# Antibody Fv variants against an MmcQ/YjbR family protein

The target was an MmcQ/YjbR family DNA-binding protein from Actinocatenispora. Its binding site spanned several strands, a short helical stretch and loops bearing acidic residues.

Target sequence: MAGATFEQVRGIALGLPGAEEVSTWGTETVFQVGGKMFAVAAPDEPHATVKSTPDEQASLVARDPDTYAVAPTTGRFGWVRVELARVDPAALRALLVAAWRAAAPRRLTTGYDTEPT

Starting Fv: VH: QVQLVQSGAEVKKPGASVKVSCKASGYTFTSSTMHWVRQAPGQGLEWMGRINPYNVATKYAPRLQDRVTMTRDTSTSTVYMELSSLRSEDTAVYYCARNERFIRSMAYWGQGTTVTVSS VL: DVVMTQSPLSLPVTLGQPASISCKSSQSVEFGGLSNRLNWFQQRPGQSPRRLIYEISLRSSGVPDRFSGSGSGTDFTLKISRVEAEDVGVYYCMQDFQYPYTFGQGTRLEIK

Predicted structure:
């Protein structure tokens, strides 16, 4: 079944408190919060790169190596590459929220976690 | 094994078009962007453009964007590059090159297709 | 367009000696460790190009460890610690940071 798109990555990322995009870096769009990067994607690439932890990265790759891979340079910091054509959209959302939470100032994450749904 | 096999040599007259194919095997065709790079005789490498076979998004070098079209056929795992309004300057070896899966960098190259444009 | 300037353009080397090739870009092709868009390719006589190095310093699979890449910002270097006969060919740097992607003009490595 169809996975996710760049527009879904962008929509999810920019919907998070304080998230911004920087689209002046060559061919890539960087999503950041409080000056810290949490995801990178491009409309013309089949994958996105999302901040995670070394343990979660290892778990994702072990469980689904056709969807997840260690990021080339940033992989030692737990960043993961995600094949957009294969990823479940709900899993992508969870990854992006977790990435934002790891990068965001505590005031934003506390407010996000305690807000009514 | 990843393989990129290109169509055979072409001889064309100025003003004609050429369509070069690049058949991929050994990987999930839609998981990696495909590029075209050409090399005129005795010259360096020139990037022509690329196509994302998942969503067919293309980007062409500005010098060529009015004359180049890249397409793909998922049923045959083949990418095509068509160059129109050929000139003698278009005489070159044309390579397809594929990004490594999960890595944005041209890792696998086809054998090249010689296109000769002469009157 | 980002201009990639290689030096030297011709590099005669004695077998077993080191070789060093410089590549300078007209603007930065990296950002914050996330975007390191400098590649090195080798083209042996009569062959298709072969990727040696990607993301400035990462060796492709099957590339001997005598090849190394380094640099940052606009200044990059490919080094061969001990040149072997099979290393004869033309070496290109290439940036894939900004469209159009561009190659350096090439450095021809020859055994003297």
């Amino acid at each position: 079944m169809a996975g996710a798109t760049f527009e879904q990555v962008r929509g999810i990322a920019l919907g998070l408190p304080g998230a911004e995009e920087v689209s002046t870096w060559g061919t890539e769009t960087v999503f950041q919060v409080g000056g810290k990067m949490f995801a990178v994607a491009a409309p013309d690439e089949p994958h996105a790169t999302v901040k995670s932890t070394p343990d979660e990265q290892a778990s994702l790759v072990a469980r689904d190596p056709d969807t997840y891979a260690v990021a080339p340079t940033t992989g030692r910091f737990g960043w993961v590459r995600v094949e957009l054509a294969r990823v479940d959209p709900a899993a992508l959302r969870a990854l992006l929220v977790a990435a934002w939470r790891a990068a965001a100032p505590r005031r934003l994450t506390t407010g996000y976690d305690t807000e009514p749904t | 094994q990843v393989q990129l096999v290109q169509s055979g040599a072409e001889v064309k007259k100025p003003g004609a078009s050429v369509k070069v194919s690049c058949k991929a095997s050994g990987y999930t065709f839609t998981s990696s962007t495909m590029h075209w790079v050409r090399q005129a005789p005795g010259q360096g490498l020139e990037w022509m453009g690329r196509i994302n076979p998942y969503n067919v998004a293309t980007k062409y070098a500005p010098r060529l964007q009015d004359r180049v079209t890249m397409t793909r056929d998922t049923s045959t795992s083949t990418v095509y590059m068509e160059l129109s309004s050929l000139r003698s300057e278009d005489t070159a070896v044309y390579y397809c090159a594929r990004n490594e899966r999960f890595i944005r960098s041209m890792a696998y190259w086809g054998q090249g297709t010689t296109v000769t444009v002469s009157s | 367009d980002v201009v990639m300037t290689q030096s030297p353009l011709s590099l005669p080397v004695t077998l077993g000696q080191p070789a060093s090739i410089s590549c300078k870009s007209s603007q930065s092709v990296e950002f914050g460790g996330l975007s390191n868009r400098l590649n090195w390719f080798q083209q042996r006589p009569g062959q298709s190009p072969r990727r040696l190095i990607y993301e400035i310093s990462l060796r492709s699979s099957g590339v001997p460890d005598r090849f190394s890449g380094s640099g940052s910002g606009t200044d990059f270097t490919l080094k061969i610690s001990r040149v072997e006969a099979e290393d004869v060919g033309v070496y290109y740097c290439m940036q894939d940071f900004q469209y159009p992607y561009t190659f350096g003009q090439g450095t021809r490595l020859e055994i003297k």

All structures and binding effects here were predicted by a model, and experiments might show something different. The prefixes H: and L: mark the antibody's heavy and light chains, and unprefixed residues belong to the target. Numbering is sequential along each chain. Each step was made on the parent sequence, meaning the best design up to that point.

## 1. H:Tyr54→Arg and L:Asn36→Ile

H:Tyr54 in CDR-H2 rested against Ala85, while L:Asn36 in CDR-L1 only grazed Thr73. The pair came out ahead in the prediction and was carried forward. H:Arg54 kept the Ala85 contact and added a hydrogen bond to the Ala4 backbone, and L:Ile36 settled against Thr73. Either contact could have supplied the gain.

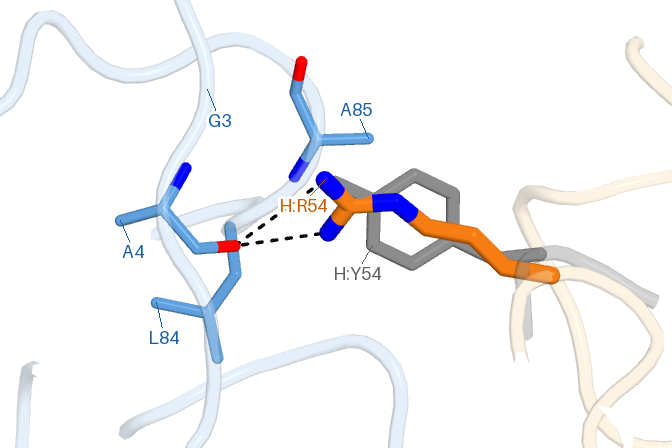
H:Tyr54→Arg near Ala4 and Ala85, with the old side chain in gray, the new one in orange and target residues in blue. Only one of the repeated predictions is pictured each time, with dashes for its possible hydrogen bonds; the text counts only contacts that most of the models share.

## 2. L:Leu58→Asn

L:Leu58 in CDR-L2 lay against Pro72 in the helical stretch. Asparagine was expected to reduce affinity sharply and was dropped. The complex could not be modelled reliably, perhaps because a polar amide is a poor cover for the nonpolar proline ring.

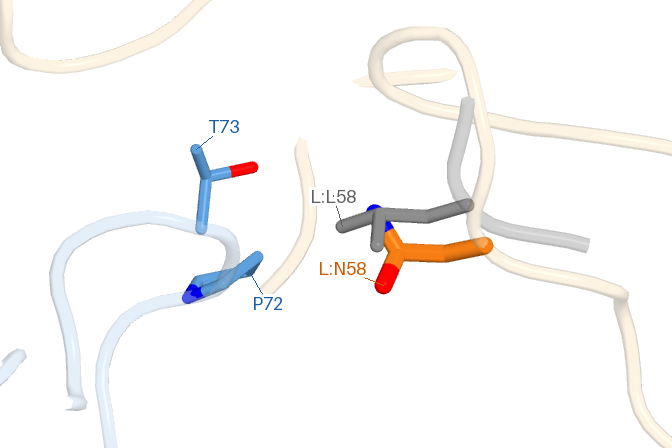
L:Leu58→Asn beside Pro72 and Thr73.

## 3. L:Gln98→Leu

In CDR-L3, L:Gln98 leaned on Trp25. The variant came out behind in the prediction, so the parent sequence stood. Leucine still met Trp25 and H:Arg50 gained contact with Thr27, but L:Ser35 lost its hydrogen bond to Glu28. These shifts did not clearly explain the setback.

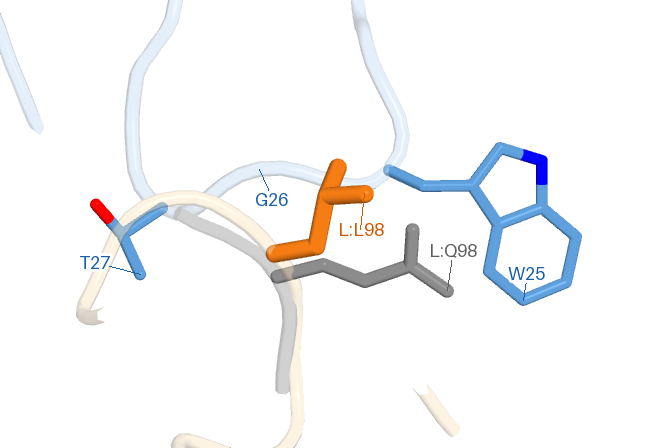
L:Gln98→Leu with Trp25, Gly26 and Thr27.

## 4. H:Ser32→Tyr and L:Ile36→Thr

H:Ser32 in CDR-H1 brushed Pro46, and L:Ile36 sat against Thr73. Predicted binding was essentially unchanged, and the parent sequence was retained. Neither new residue held a steady contact, and the antibody shifted on the target. CDR-H3 gained contacts with Asp66 and Glu83 while other heavy-chain contacts with Asp44 and Glu45 disappeared, so gains and losses may have cancelled.

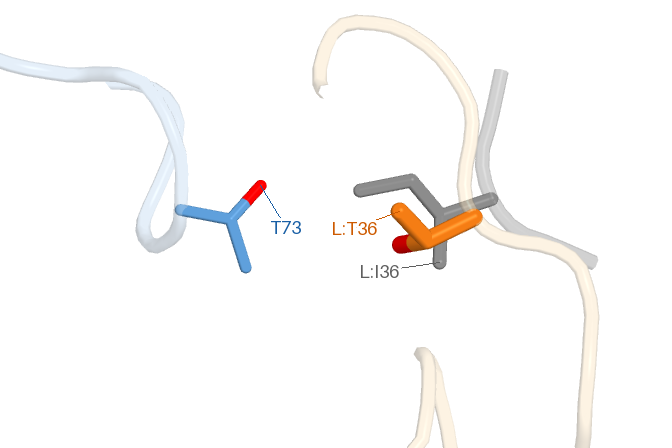
L:Ile36→Thr near Thr73.

## 5. H:Phe102→Gly

H:Phe102 in CDR-H3 nestled among His47, Thr67, Tyr68, Ala69, Arg81 and Glu83, with backbone hydrogen bonds to His47 and Arg81. Glycine was expected to hurt badly and was not kept. No dependable bound arrangement emerged. Removing the ring probably emptied a broad contact patch and loosened the loop.

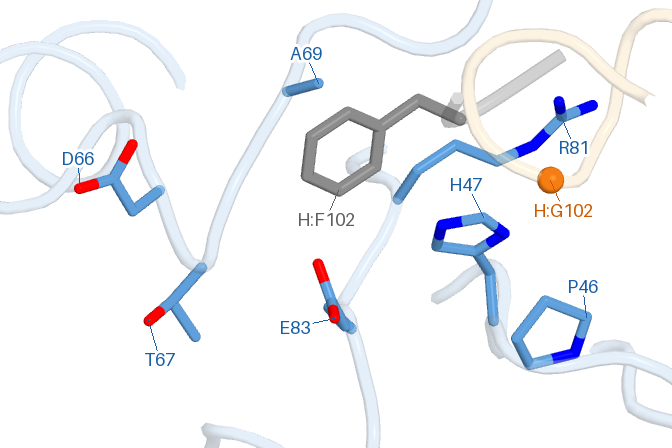
H:Phe102→Gly among His47, Thr67, Ala69, Arg81 and Glu83.

## 6. H:Ala57→Asn and L:Glu55→Leu

H:Ala57 in CDR-H2 touched Asp44. L:Glu55 in CDR-L2 lay against Pro72 and hydrogen-bonded to both the backbone and side chain of Thr73. The prediction put this pair far behind, and it was discarded. The binding geometry became uncertain. Leucine cannot make those hydrogen bonds, a plausible cause, although the two changes were not separated.

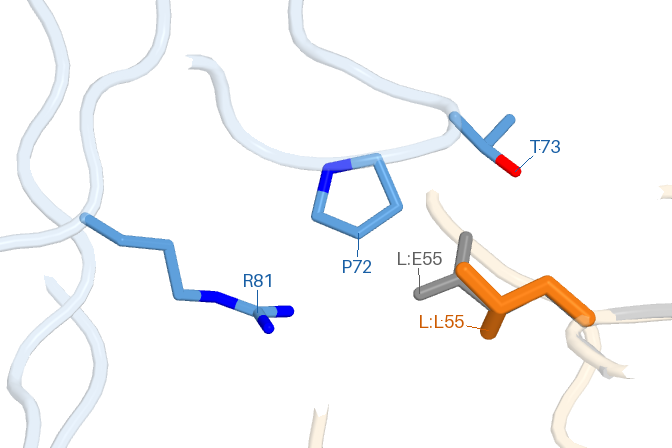
L:Glu55→Leu with Pro72, Thr73 and Arg81.

## 7. L:Gly32→Ala and L:Ser35→Ile

Within CDR-L1, L:Gly32 scarcely reached Met37, and L:Ser35 hydrogen-bonded to Glu28. Together the changes were expected to enhance affinity, and both entered the parent sequence. L:Ala32 now pressed against Met37, and L:Ile35 against Thr73 and Thr74. Nearby, L:Phe31 traded Met37 for Glu28 and Val40, while L:Leu34 let go of Met37 and Trp79. The added nonpolar surface seemed to outweigh the lost contacts, though neither change could be credited alone.

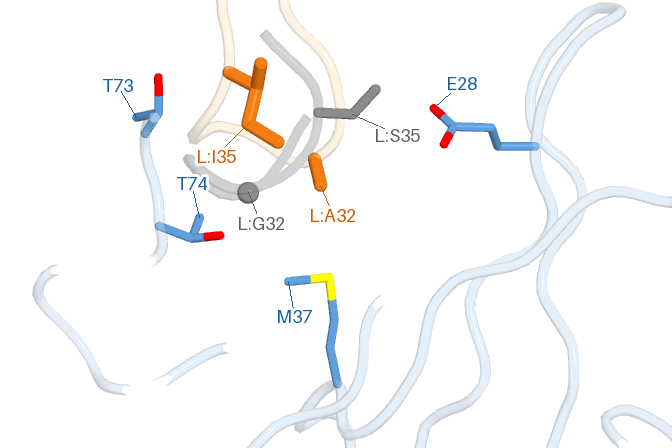
L:Gly32→Ala and L:Ser35→Ile with Glu28, Met37, Thr73 and Thr74.

## 8. H:Arg54→Tyr and H:Arg101→Pro

H:Arg54 bonded to the Ala4 backbone and touched Ala85, while H:Arg101 in CDR-H3 skimmed His47, Pro65, Asp66 and Glu83. This combination was expected to hurt severely and was set aside. The model could not place the antibody with confidence. Tyrosine had been accommodated in the starting design, so suspicion fell more on proline, which removes a charge and restricts the backbone next to H:Phe102.

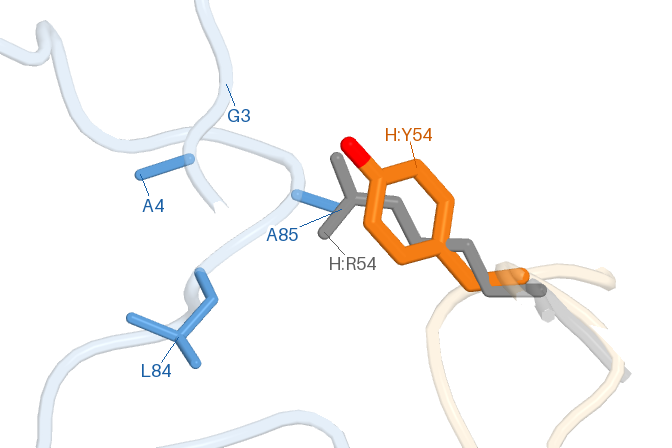
H:Arg54→Tyr near Gly3, Ala4, Leu84 and Ala85.

## 9. H:Asn52→Lys

H:Asn52 in CDR-H2 rested on Asp44. Lysine came out far behind in the prediction, and asparagine stayed. Although a positive charge might seem suited to this acidic loop, no reliable complex resulted. The longer side chain may have lacked room.

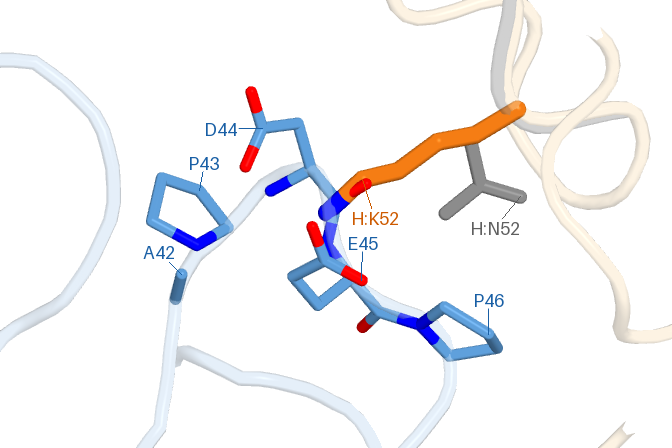
H:Asn52→Lys beside Pro43, Asp44 and Glu45.

## 10. H:Ala57→Ile

The small side chain of H:Ala57 contacted only Asp44. Isoleucine was expected to help and was adopted. It reached Pro43 as well as Asp44, and covering that proline ring probably compensated for the loss of the salt bridge between H:Arg104 and Glu28.

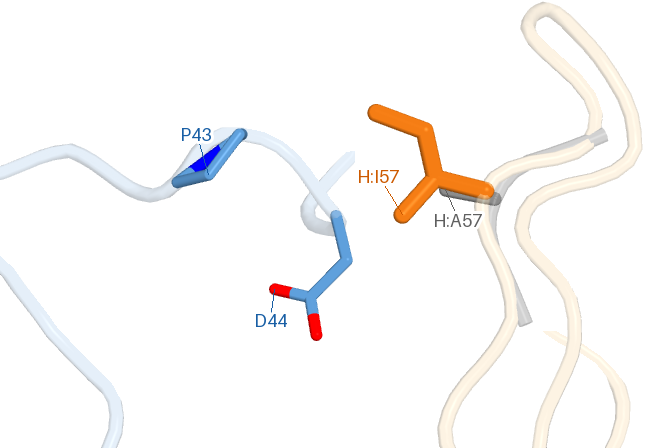
H:Ala57→Ile with Pro43 and Asp44.

## 11. H:Ile103→Asp and L:Gly33→Met

H:Ile103 in CDR-H3 lay against Pro72, and L:Gly33 in CDR-L1 made glancing contact with Trp25. The changes were expected to reduce affinity greatly, so neither was kept. The modelled interface was too uncertain to read. Placing a charge against proline could have been responsible, as could crowding at the former glycine.

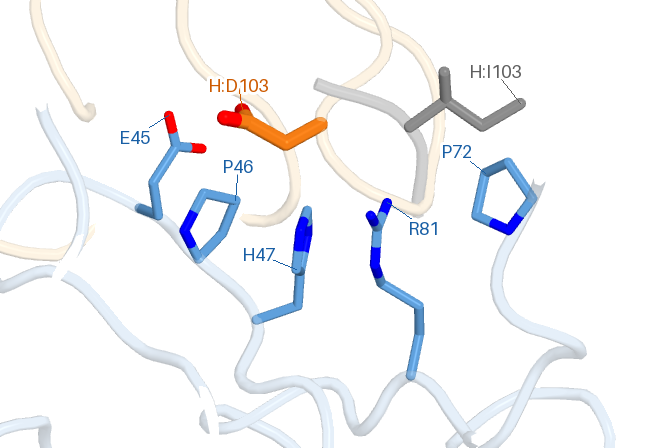
H:Ile103→Asp near His47, Pro72 and Arg81.

## 12. H:Phe102→Leu and L:Leu58→Val

H:Phe102 covered Thr67, Tyr68, Ala69, Arg81 and Glu83, while L:Leu58 met Pro72. In the prediction this variant fell far behind the parent sequence, which remained in place. No trustworthy placement was found. Both replacements were hydrophobic but smaller, suggesting that size or shape mattered at one or both positions.

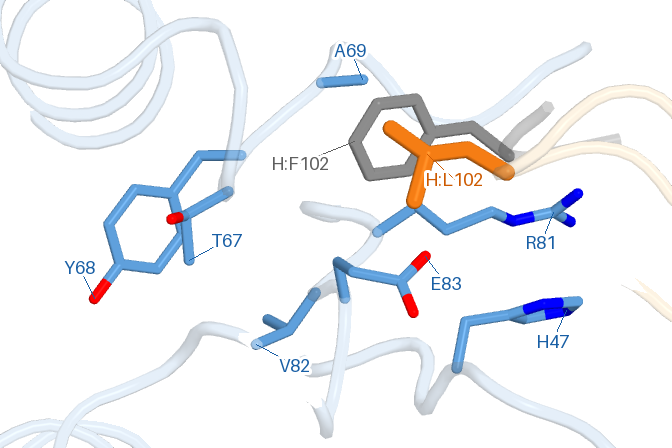
H:Phe102→Leu with Thr67, Tyr68, Ala69 and Arg81.

## 13. H:Phe102→Leu

Here H:Phe102, with the same contacts and its backbone hydrogen bond to Arg81, was changed alone. Leucine was expected to hurt greatly and was rejected. It kept that bond and touched His47 and Ala69, but lost the packing against Thr67, Tyr68, Arg81 and Glu83. Neighboring H:Arg101 also lost its salt bridge to Asp66. Leucine apparently could not span the surface covered by the flat ring, which could by itself account for step 12.

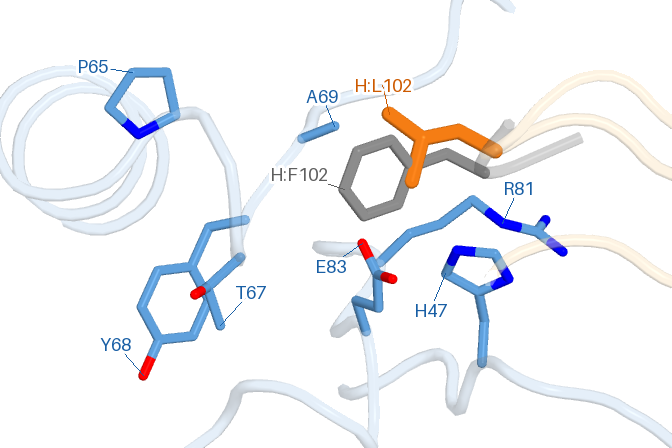
H:Phe102→Leu among His47, Tyr68, Ala69, Arg81 and Glu83.

## 14. L:Glu55→Tyr

L:Glu55 touched Pro72 and held Thr73 through hydrogen bonds. With tyrosine the design came out far behind in the prediction, so glutamate remained. The ring lay against both target residues without making those bonds, and CDR-L1 contacts rearranged, with L:Ile35 leaving Thr73. Bulk seemed a poor substitute for a well-placed hydrogen-bond acceptor.

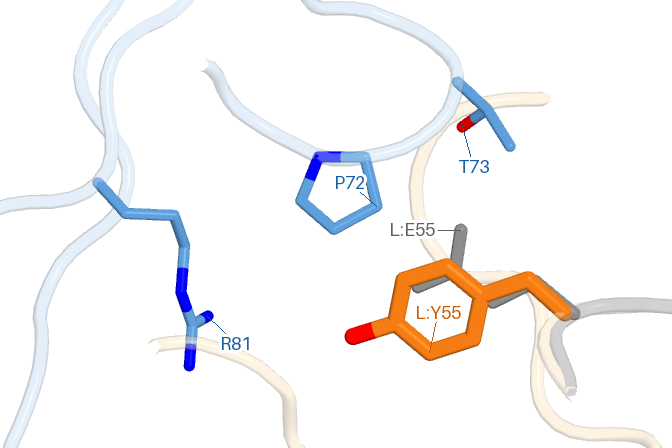
L:Glu55→Tyr beside Pro72, Thr73 and Arg81.

## 15. L:Tyr54→Phe and L:Glu55→Arg

The framework residue L:Tyr54 flanked Pro72 alongside L:Glu55, the hydrogen-bond partner of Thr73. Changing both was expected to reduce affinity steeply, and the parent sequence stood. The bound orientation was unresolved. Arginine reverses the charge and donates hydrogen bonds where glutamate accepted them, a likely cost, though loss of the tyrosine hydroxyl may have contributed.

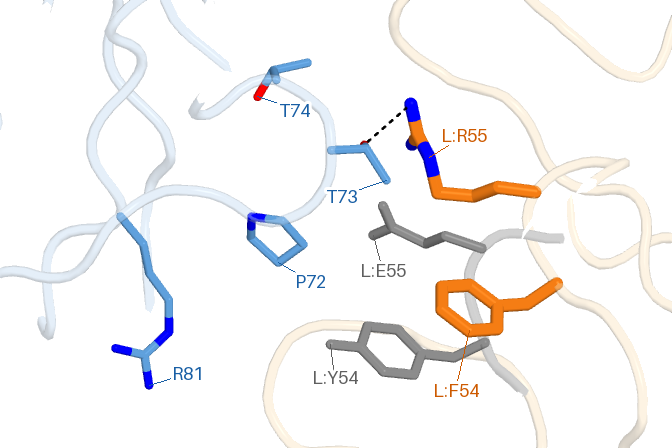
L:Tyr54→Phe and L:Glu55→Arg near Pro72, Thr73, Thr74 and Arg81.

## 16. H:Thr33→Val

H:Thr33 in CDR-H1 lightly touched Asp44, Glu45 and Pro46. Valine came out ahead in the prediction and joined the parent sequence. It fitted against Pro46, while H:Arg104 regained its Glu28 salt bridge and H:Asn52 lost contact with Asp44. Exchanging a hydroxyl for a methyl group probably suited the proline ring while preserving the side chain's shape.

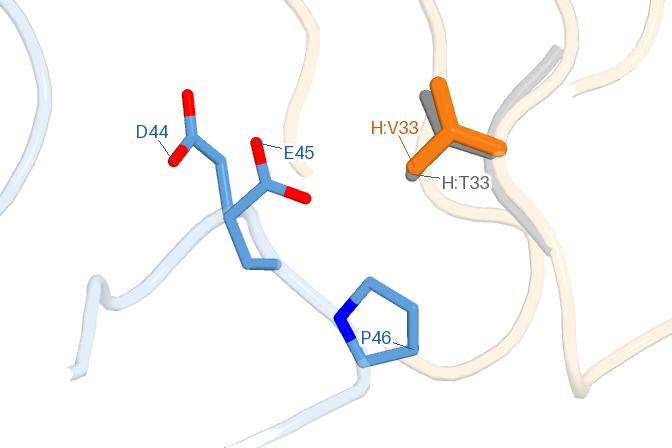
H:Thr33→Val with Asp44, Glu45 and Pro46.

## 17. H:Phe102→Leu and L:Ala32→Gly

H:Phe102 occupied its patch around Tyr68 and Arg81, and L:Ala32 contacted Trp25 and Met37. The pair was expected to hurt heavily and was not carried forward. Leucine reached His47, Ala69, Arg81 and Glu83 but missed Thr67 and Tyr68, and glycine only brushed Met37. Salt bridges from H:Arg101 to Asp66 and from H:Arg104 to Glu28 also vanished. Step 13 suggested that leucine was enough to cause the drop, leaving glycine's share unknown.

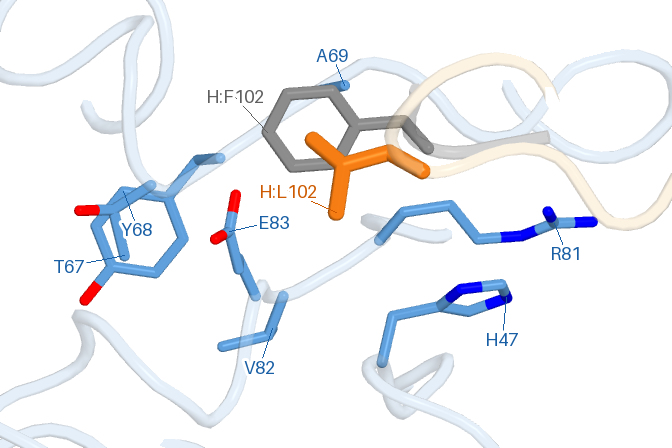
H:Phe102→Leu near His47, Thr67, Tyr68, Arg81 and Glu83.

## The resulting design and the target's preferences

The variant from step 16 ranked highest, far ahead of the start in the prediction, and its interface was modelled with confidence. It differed from the start by H:Val33, H:Arg54, H:Ile57, L:Ala32, L:Ile35 and L:Ile36.

Final Fv: VH: QVQLVQSGAEVKKPGASVKVSCKASGYTFTSSVMHWVRQAPGQGLEWMGRINPRNVITKYAPRLQDRVTMTRDTSTSTVYMELSSLRSEDTAVYYCARNERFIRSMAYWGQGTTVTVSS VL: DVVMTQSPLSLPVTLGQPASISCKSSQSVEFAGLIIRLNWFQQRPGQSPRRLIYEISLRSSGVPDRFSGSGSGTDFTLKISRVEAEDVGVYYCMQDFQYPYTFGQGTRLEIK

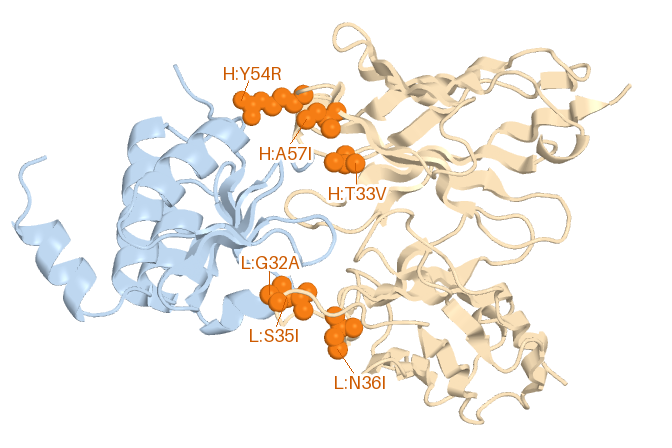
The final complex, with the target in pale blue, the antibody in pale orange and side chains that differ from the start as orange spheres.

The predictions favored an aromatic ring at H:102 to span the patch around Tyr68 and Arg81, and glutamate at L:55 to accept hydrogen bonds from Thr73. They also favored nonpolar side chains against the target's prolines: H:Ile57 at Pro43, H:Val33 at Pro46 and L:Leu58 at Pro72. L:Ala32 with L:Ile35, and H:Arg54 with L:Ile36, were supported only as pairs.

In the final model, H:Arg50, H:Arg101, H:Arg104 and L:Arg37 formed salt bridges with the acidic residues Glu28, Glu45, Asp66 and Glu83, although none of these arginines was changed alone. Even so, the predictions argued against adding lysine at H:52. They also disfavored shrinking H:Phe102, removing the carboxylate of L:Glu55, putting asparagine at L:58 and, less strongly, putting leucine at L:98.